# Designing a nanobody against ThiS

The target was the bacterial thiamine biosynthesis protein ThiS: MEIRINGREERRKACSIAELVAGRGLTAGSLIVEHNGRIIKQDDWGEVMLGQGDVLEMLNFVGGG

The starting nanobody, numbered sequentially along its chain: QVQLVETGGGLVQAGGSLRLSCAASGRLSSLYVMAWFRQAPGTEREFVALIKSDGTTKYADSVKGRFVISRDNDKNMAYLQMNSLKSEDTAIYYCGAAEIYELGGGNFEITGVYWGQGTQVTVSS

All structures and binding outcomes described here are computed predictions, and none comes from an experiment.

1. The first candidate put L50P into the nanobody's CDR2 and G105T and F108L into CDR3, and computed binding went down sharply. In the starting design, Leu50 had rested against the target's Ile32, and Phe108 against its Asn6 and Leu59. The candidate had no reliable pose, though a proline distorting CDR2 and the loss of an aromatic ring are both plausible causes. The starting design remained the template, the best so far and the base for further substitutions.

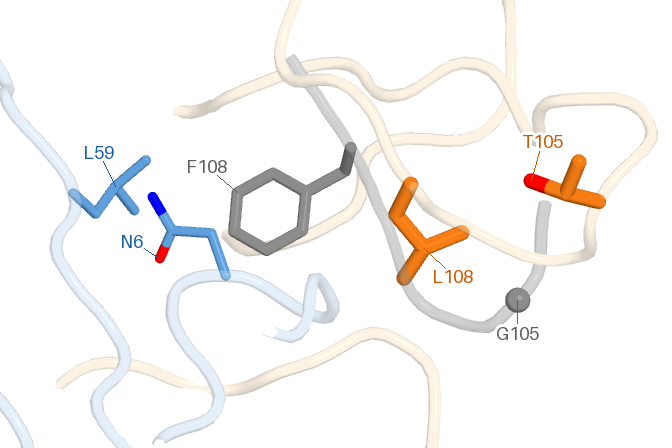
F108L and G105T near the target's Asn6 and Leu59, with old side chains in gray, new ones in orange and target residues in blue. Dashes in these pictures mark polar contacts in a single prediction; the text goes by what most predictions agree on, which may be fewer bonds.

2. With Y59F in CDR2 and N107R, I110R and V113A in CDR3, computed binding went down, and the model could not place the nanobody with confidence. Ile110 had lain against the target's Leu59 and Asn60, and Val113 against its Phe61 and Val62. Putting a charge and a smaller side chain on this largely hydrophobic stretch may have hurt.

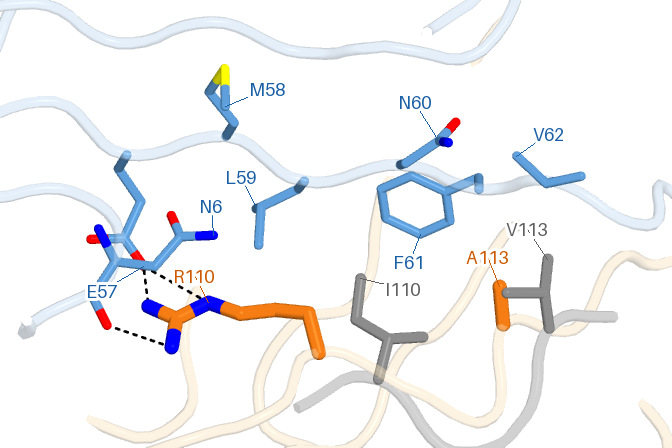
V113A and I110R beside the target's Leu59, Asn60, Phe61 and Val62.

3. A97M and G105A, both in CDR3, left computed binding about level. Old and new residues alike only grazed the target, position 97 at Phe61 and position 105 at Gly7. The nanobody's Asn107 picked up a contact with that same glycine, but the template stayed as it was.

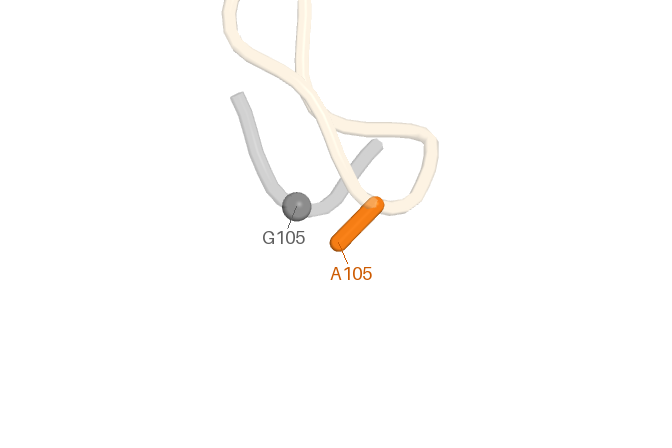
G105A, with no target residue close enough to be drawn.

4. Pairing A97P with N107S sent computed binding far down. Ala97 had hardly reached the target's Phe61, while Asn107 had leaned on its Arg8. No dependable pose emerged. Since methionine had been tolerated at 97, the suspicion is that proline disturbed the backbone at the base of CDR3.

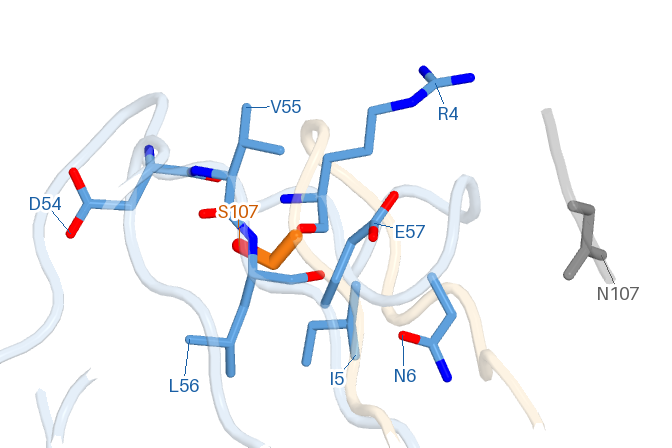
N107S, with the candidate laid onto the template's pose, near target residues including Arg4, Asn6 and Glu57.

5. The next candidate combined L31I in CDR1, K58R in CDR2, and E102P and N107S in CDR3, with little change in computed binding. Arg58 kept the lysine's salt bridge to the target's Glu34 and added a hydrogen bond to its Gly37 backbone. Ser107 touched the target's Gly7 and Arg8, while positions 31 and 102 made no lasting contact. Gains elsewhere were perhaps offset by the framework's Glu44 and Arg45 letting go of the target's Gln42 and Gly29. Nothing was carried forward, but the tolerance of serine pointed further toward proline as the previous candidate's problem.

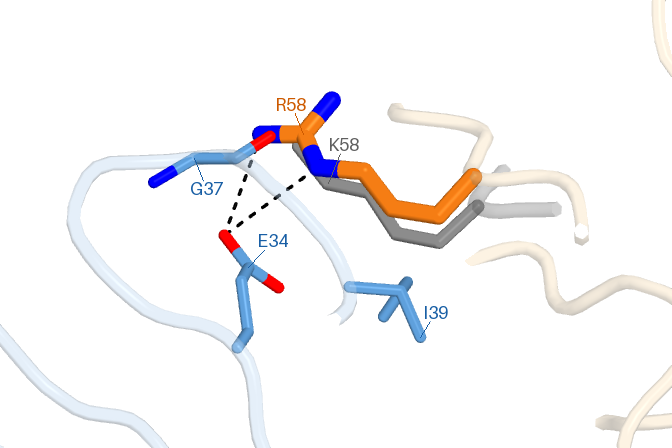
K58R alongside the target's Glu34, Gly37 and Ile39.

6. Computed binding went up with A98L, N107G and F108Y, all in CDR3. Leu98 reached the target's Leu59 as well as the Phe61 that alanine had touched. Gly107 and Tyr108 formed backbone-to-backbone hydrogen bonds with the target's Gly7 and Asn6, and the tyrosine, which adds a hydroxyl to the phenylalanine ring, also hydrogen-bonded to its Asn6 and Glu57. In CDR1, Tyr32 engaged the target's Glu57 and Val33 met its Leu59. The credit could not be divided, and all three substitutions entered the template.

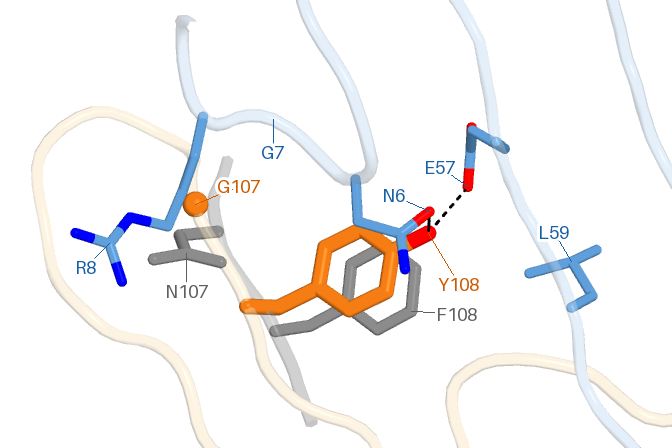
F108Y and N107G with the target's Asn6, Gly7, Arg8, Glu57 and Leu59.

7. K58Y, Y108F and V113A together brought computed binding down. Tyr58 hydrogen-bonded to the target's Glu34, and Ala113 still touched its Phe61. Phe108, however, could not make the tyrosine's side-chain hydrogen bonds to the target's Asn6 and Glu57, and Gly107 lost its backbone bond to Gly7. A looser grip by this part of CDR3 was a likely contributor.

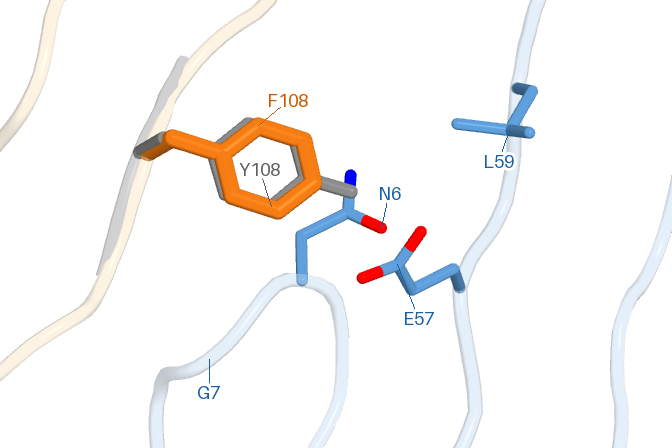
Y108F near the target's Asn6, Gly7, Glu57 and Leu59.

8. For A97M, G106S and Y108F, computed binding went down. Met97 remained marginal, and the backbone of Ser106 gained a hydrogen bond to the target's Arg8. Phe108 again lacked the side-chain hydrogen bonds, and its ring traded the target's Glu57 for Leu59, while the nanobody's Tyr32 and Val33 lost their contacts with those two residues. The missing hydroxyl was the feature shared with the previous candidate.

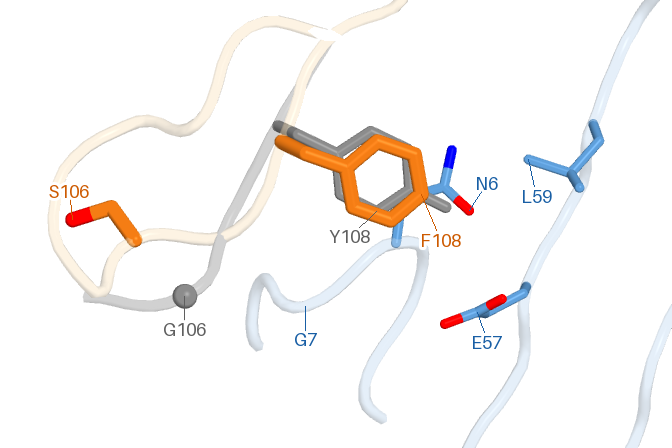
Y108F and G106S, shown with the target's Asn6, Gly7, Glu57 and Leu59.

9. S53D and K58H in CDR2 came with Y101R and G105R in CDR3, and computed binding went up. In the template, Lys58 had been bonded to the target's Gly37 backbone. His58 instead hydrogen-bonded to the target's Glu34 and sat against Glu34 and Ile39, a sensible use of a polar ring between an acid and a hydrophobe. Asp53 and Arg101 had no steady partner, and Arg105 only brushed the target's Arg8. Histidine made the clearest new contact, though it was not tested alone. All four were kept in the template.

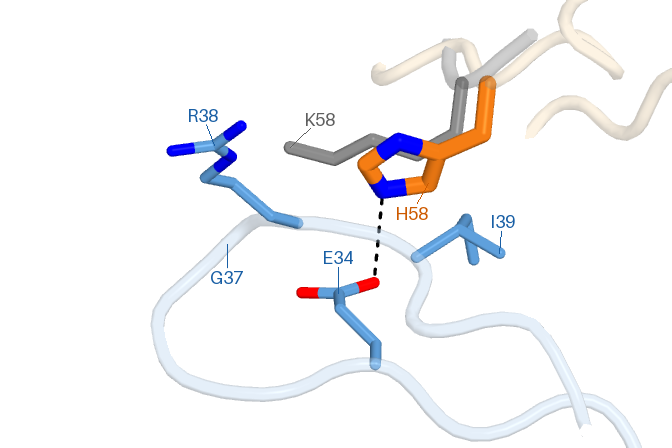
K58H among the target's Glu34, Gly37, Arg38 and Ile39.

10. Computed binding went down when H58L was combined with R105E. Leucine still lay against the target's Glu34 and Ile39 but could not hydrogen-bond to the acid, which suggests that shape alone was not enough there. A new bond from the Glu105 backbone to the target's Arg4 came with lost packing in CDR1, and the charge reversal may also have mattered.

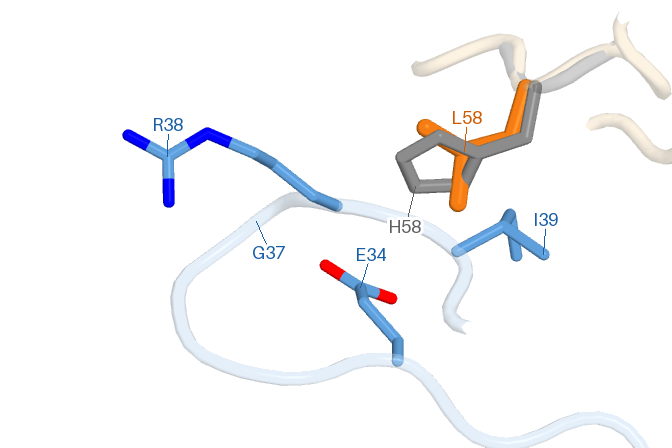
H58L facing the target's Glu34, Gly37, Arg38 and Ile39.

11. A candidate with just Y108F and V113A saw computed binding go down. Phe108 kept its backbone bond to the target's Asn6 and packed against Asn6, Glu57 and Leu59, but the side-chain hydrogen bonds were gone. Ala113 touched the target's Phe61 and Val62, where valine had touched Phe61 and Gly63. Removing the hydroxyl had now accompanied a decline in three candidates, although never on its own.

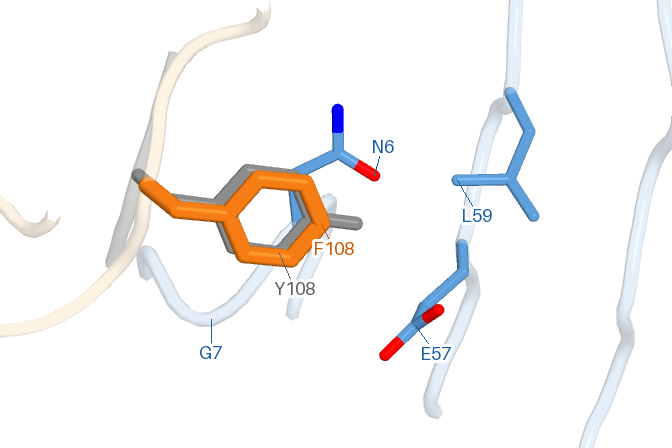
Y108F set against the target's Asn6, Gly7, Glu57 and Leu59.

12. L50V and K52Q, both in CDR2, drove computed binding steeply down and left no trustworthy pose. Leu50 had been only lightly in contact with the target, whereas Lys52 had formed salt bridges to both its Glu34 and Glu57. Neutral glutamine cannot replace that charge, making it the likelier culprit, though valine could also have unsettled the nanobody's own packing.

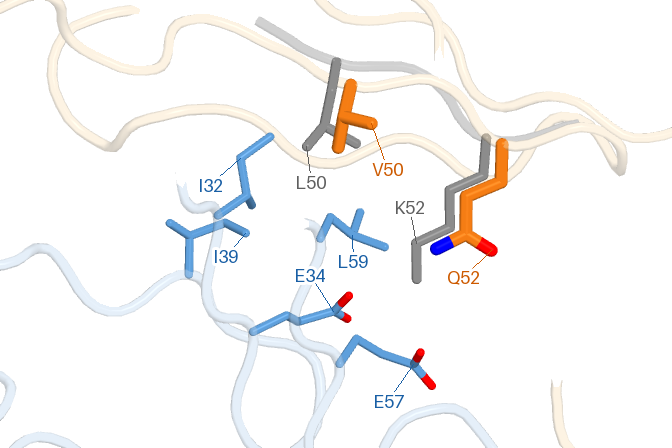
L50V and K52Q with the target's Ile32, Glu34, Ile39, Glu57 and Leu59.

13. After H58Y and Y108N, computed binding went down by a wide margin. Tyr58 left the target's Glu34 for its Ile39 and Lys41, suggesting a shifted pose. Asn108 kept a hydrogen bond to the target's Glu57 but lost both the ring's packing and every bond to Asn6. A polar group without the ring appeared to be a poor substitute for tyrosine.

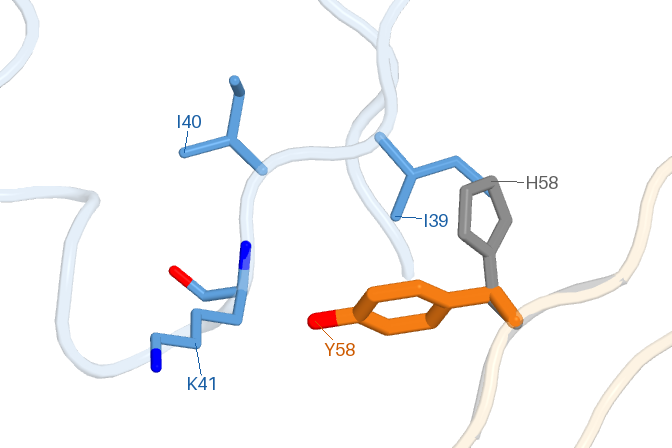
H58Y near the target's Ile39, Ile40 and Lys41, with the template laid onto the candidate's pose.

14. L28T in CDR1 and V113S in CDR3 made computed binding go up. Position 28 had no steady contact before or after. Ser113 exchanged valine's packing for a hydrogen bond to the backbone of the target's Val62. The framework's Trp115 moved its hydrogen bonding from the target's Phe61 backbone to those of Val62 and Gly63, and gained a contact with Ser30. The target's glycine-rich tail offers mostly backbone, which may explain why a small hydroxyl side chain suited it. Both substitutions joined the template.

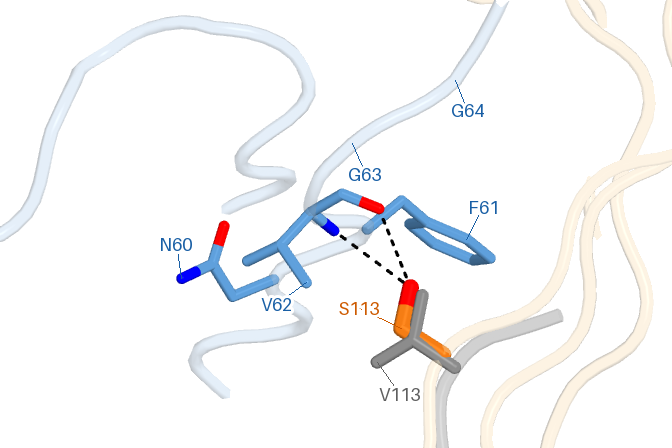
V113S along the target's Asn60, Phe61, Val62, Gly63 and Gly64.

15. With L98Y, L103W, G107Q and Y108S, all in CDR3, computed binding went down heavily, and no convincing pose was found. Leu98 had covered the target's Leu59 to Phe61, Leu103 had met its Arg8, and Gly107 and Tyr108 had held its Gly7 and Asn6. Three residues grew and the tyrosine lost its ring, so crowding and lost contacts were both possible.

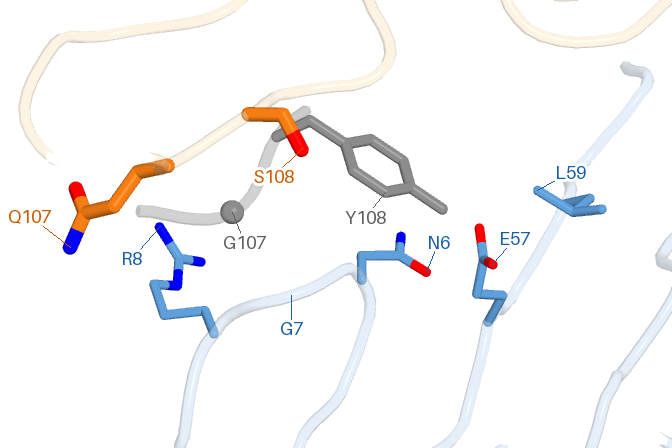
Y108S and G107Q, with the candidate laid onto the template's pose, near the target's Asn6, Gly7, Arg8, Glu57 and Leu59.

16. Trimming two side chains with L98A and S113G took computed binding a long way down. Ala98 reached only the target's Phe61, giving up Leu59 and Asn60, and Gly113 lost the hydrogen bond to its Val62. Tyr108 also shed a hydrogen bond to the target's Asn6. The loss was consistent with both side chains mattering, without showing which mattered more.

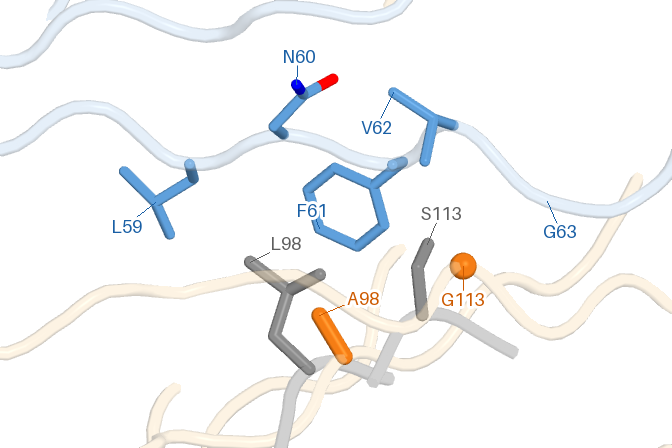
S113G and L98A beside the target's stretch from Leu59 to Gly63.

17. Computed binding held roughly steady with I100R and I110L in CDR3. Position 100 had no persistent contact either way, and Leu110 rested on the target's Leu59 just as isoleucine had. Either hydrophobe seemed to serve, and the template was unchanged.

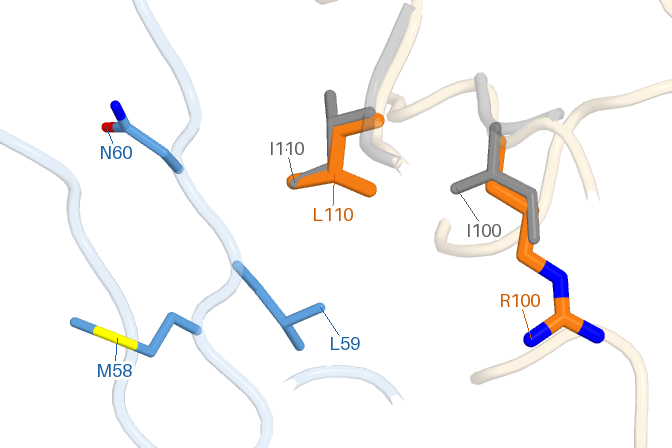
I110L and I100R near the target's Met58, Leu59 and Asn60.

The best design overall was candidate 14, with a confidently modelled interface and computed binding far above that of the start. It carried L28T, S53D, K58H, A98L, Y101R, G105R, N107G, F108Y and V113S.

Its sequence was: QVQLVETGGGLVQAGGSLRLSCAASGRTSSLYVMAWFRQAPGTEREFVALIKDDGTTHYADSVKGRFVISRDNDKNMAYLQMNSLKSEDTAIYYCGALEIRELGRGGYEITGSYWGQGTQVTVSS

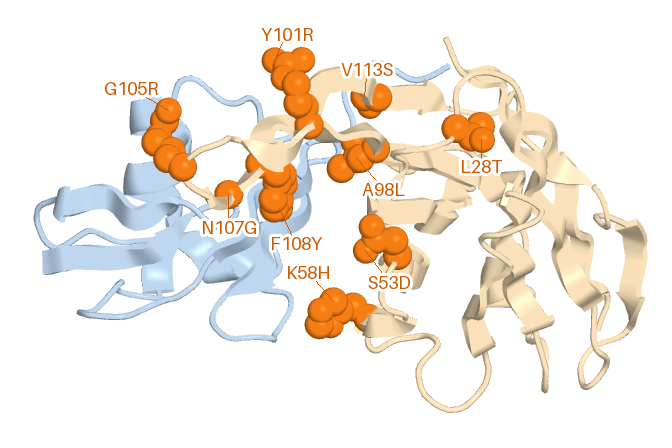
The whole final complex, with the target in pale blue, the nanobody in pale orange and side chains that differ from the start as orange spheres.

Against ThiS, the predictions favored hydrophobic cover for the target's Leu59 and Phe61, supplied by the nanobody's Val33, Ala35, Phe37, Leu98 and Trp115, with isoleucine or leucine at 110. Around the target's Asn6, Gly7 and Glu57, they favored Gly107 for backbone pairing and Tyr108 for its combination of ring and hydroxyl. The target's Glu34 and Glu57 were best met by a positive Lys52, helped by hydrogen bonds from His58 and Tyr32. At the target's tail, a small polar Ser113 and the neighboring Trp115 bonded to the backbone.

The predictions argued against proline at 50 or 97, neutralizing Lys52, leucine or tyrosine at 58, shrinking Leu98, alanine or glycine at 113, and removing either the ring or the hydroxyl of Tyr108. Because substitutions always came in groups, each of these preferences is an inference about computed binding.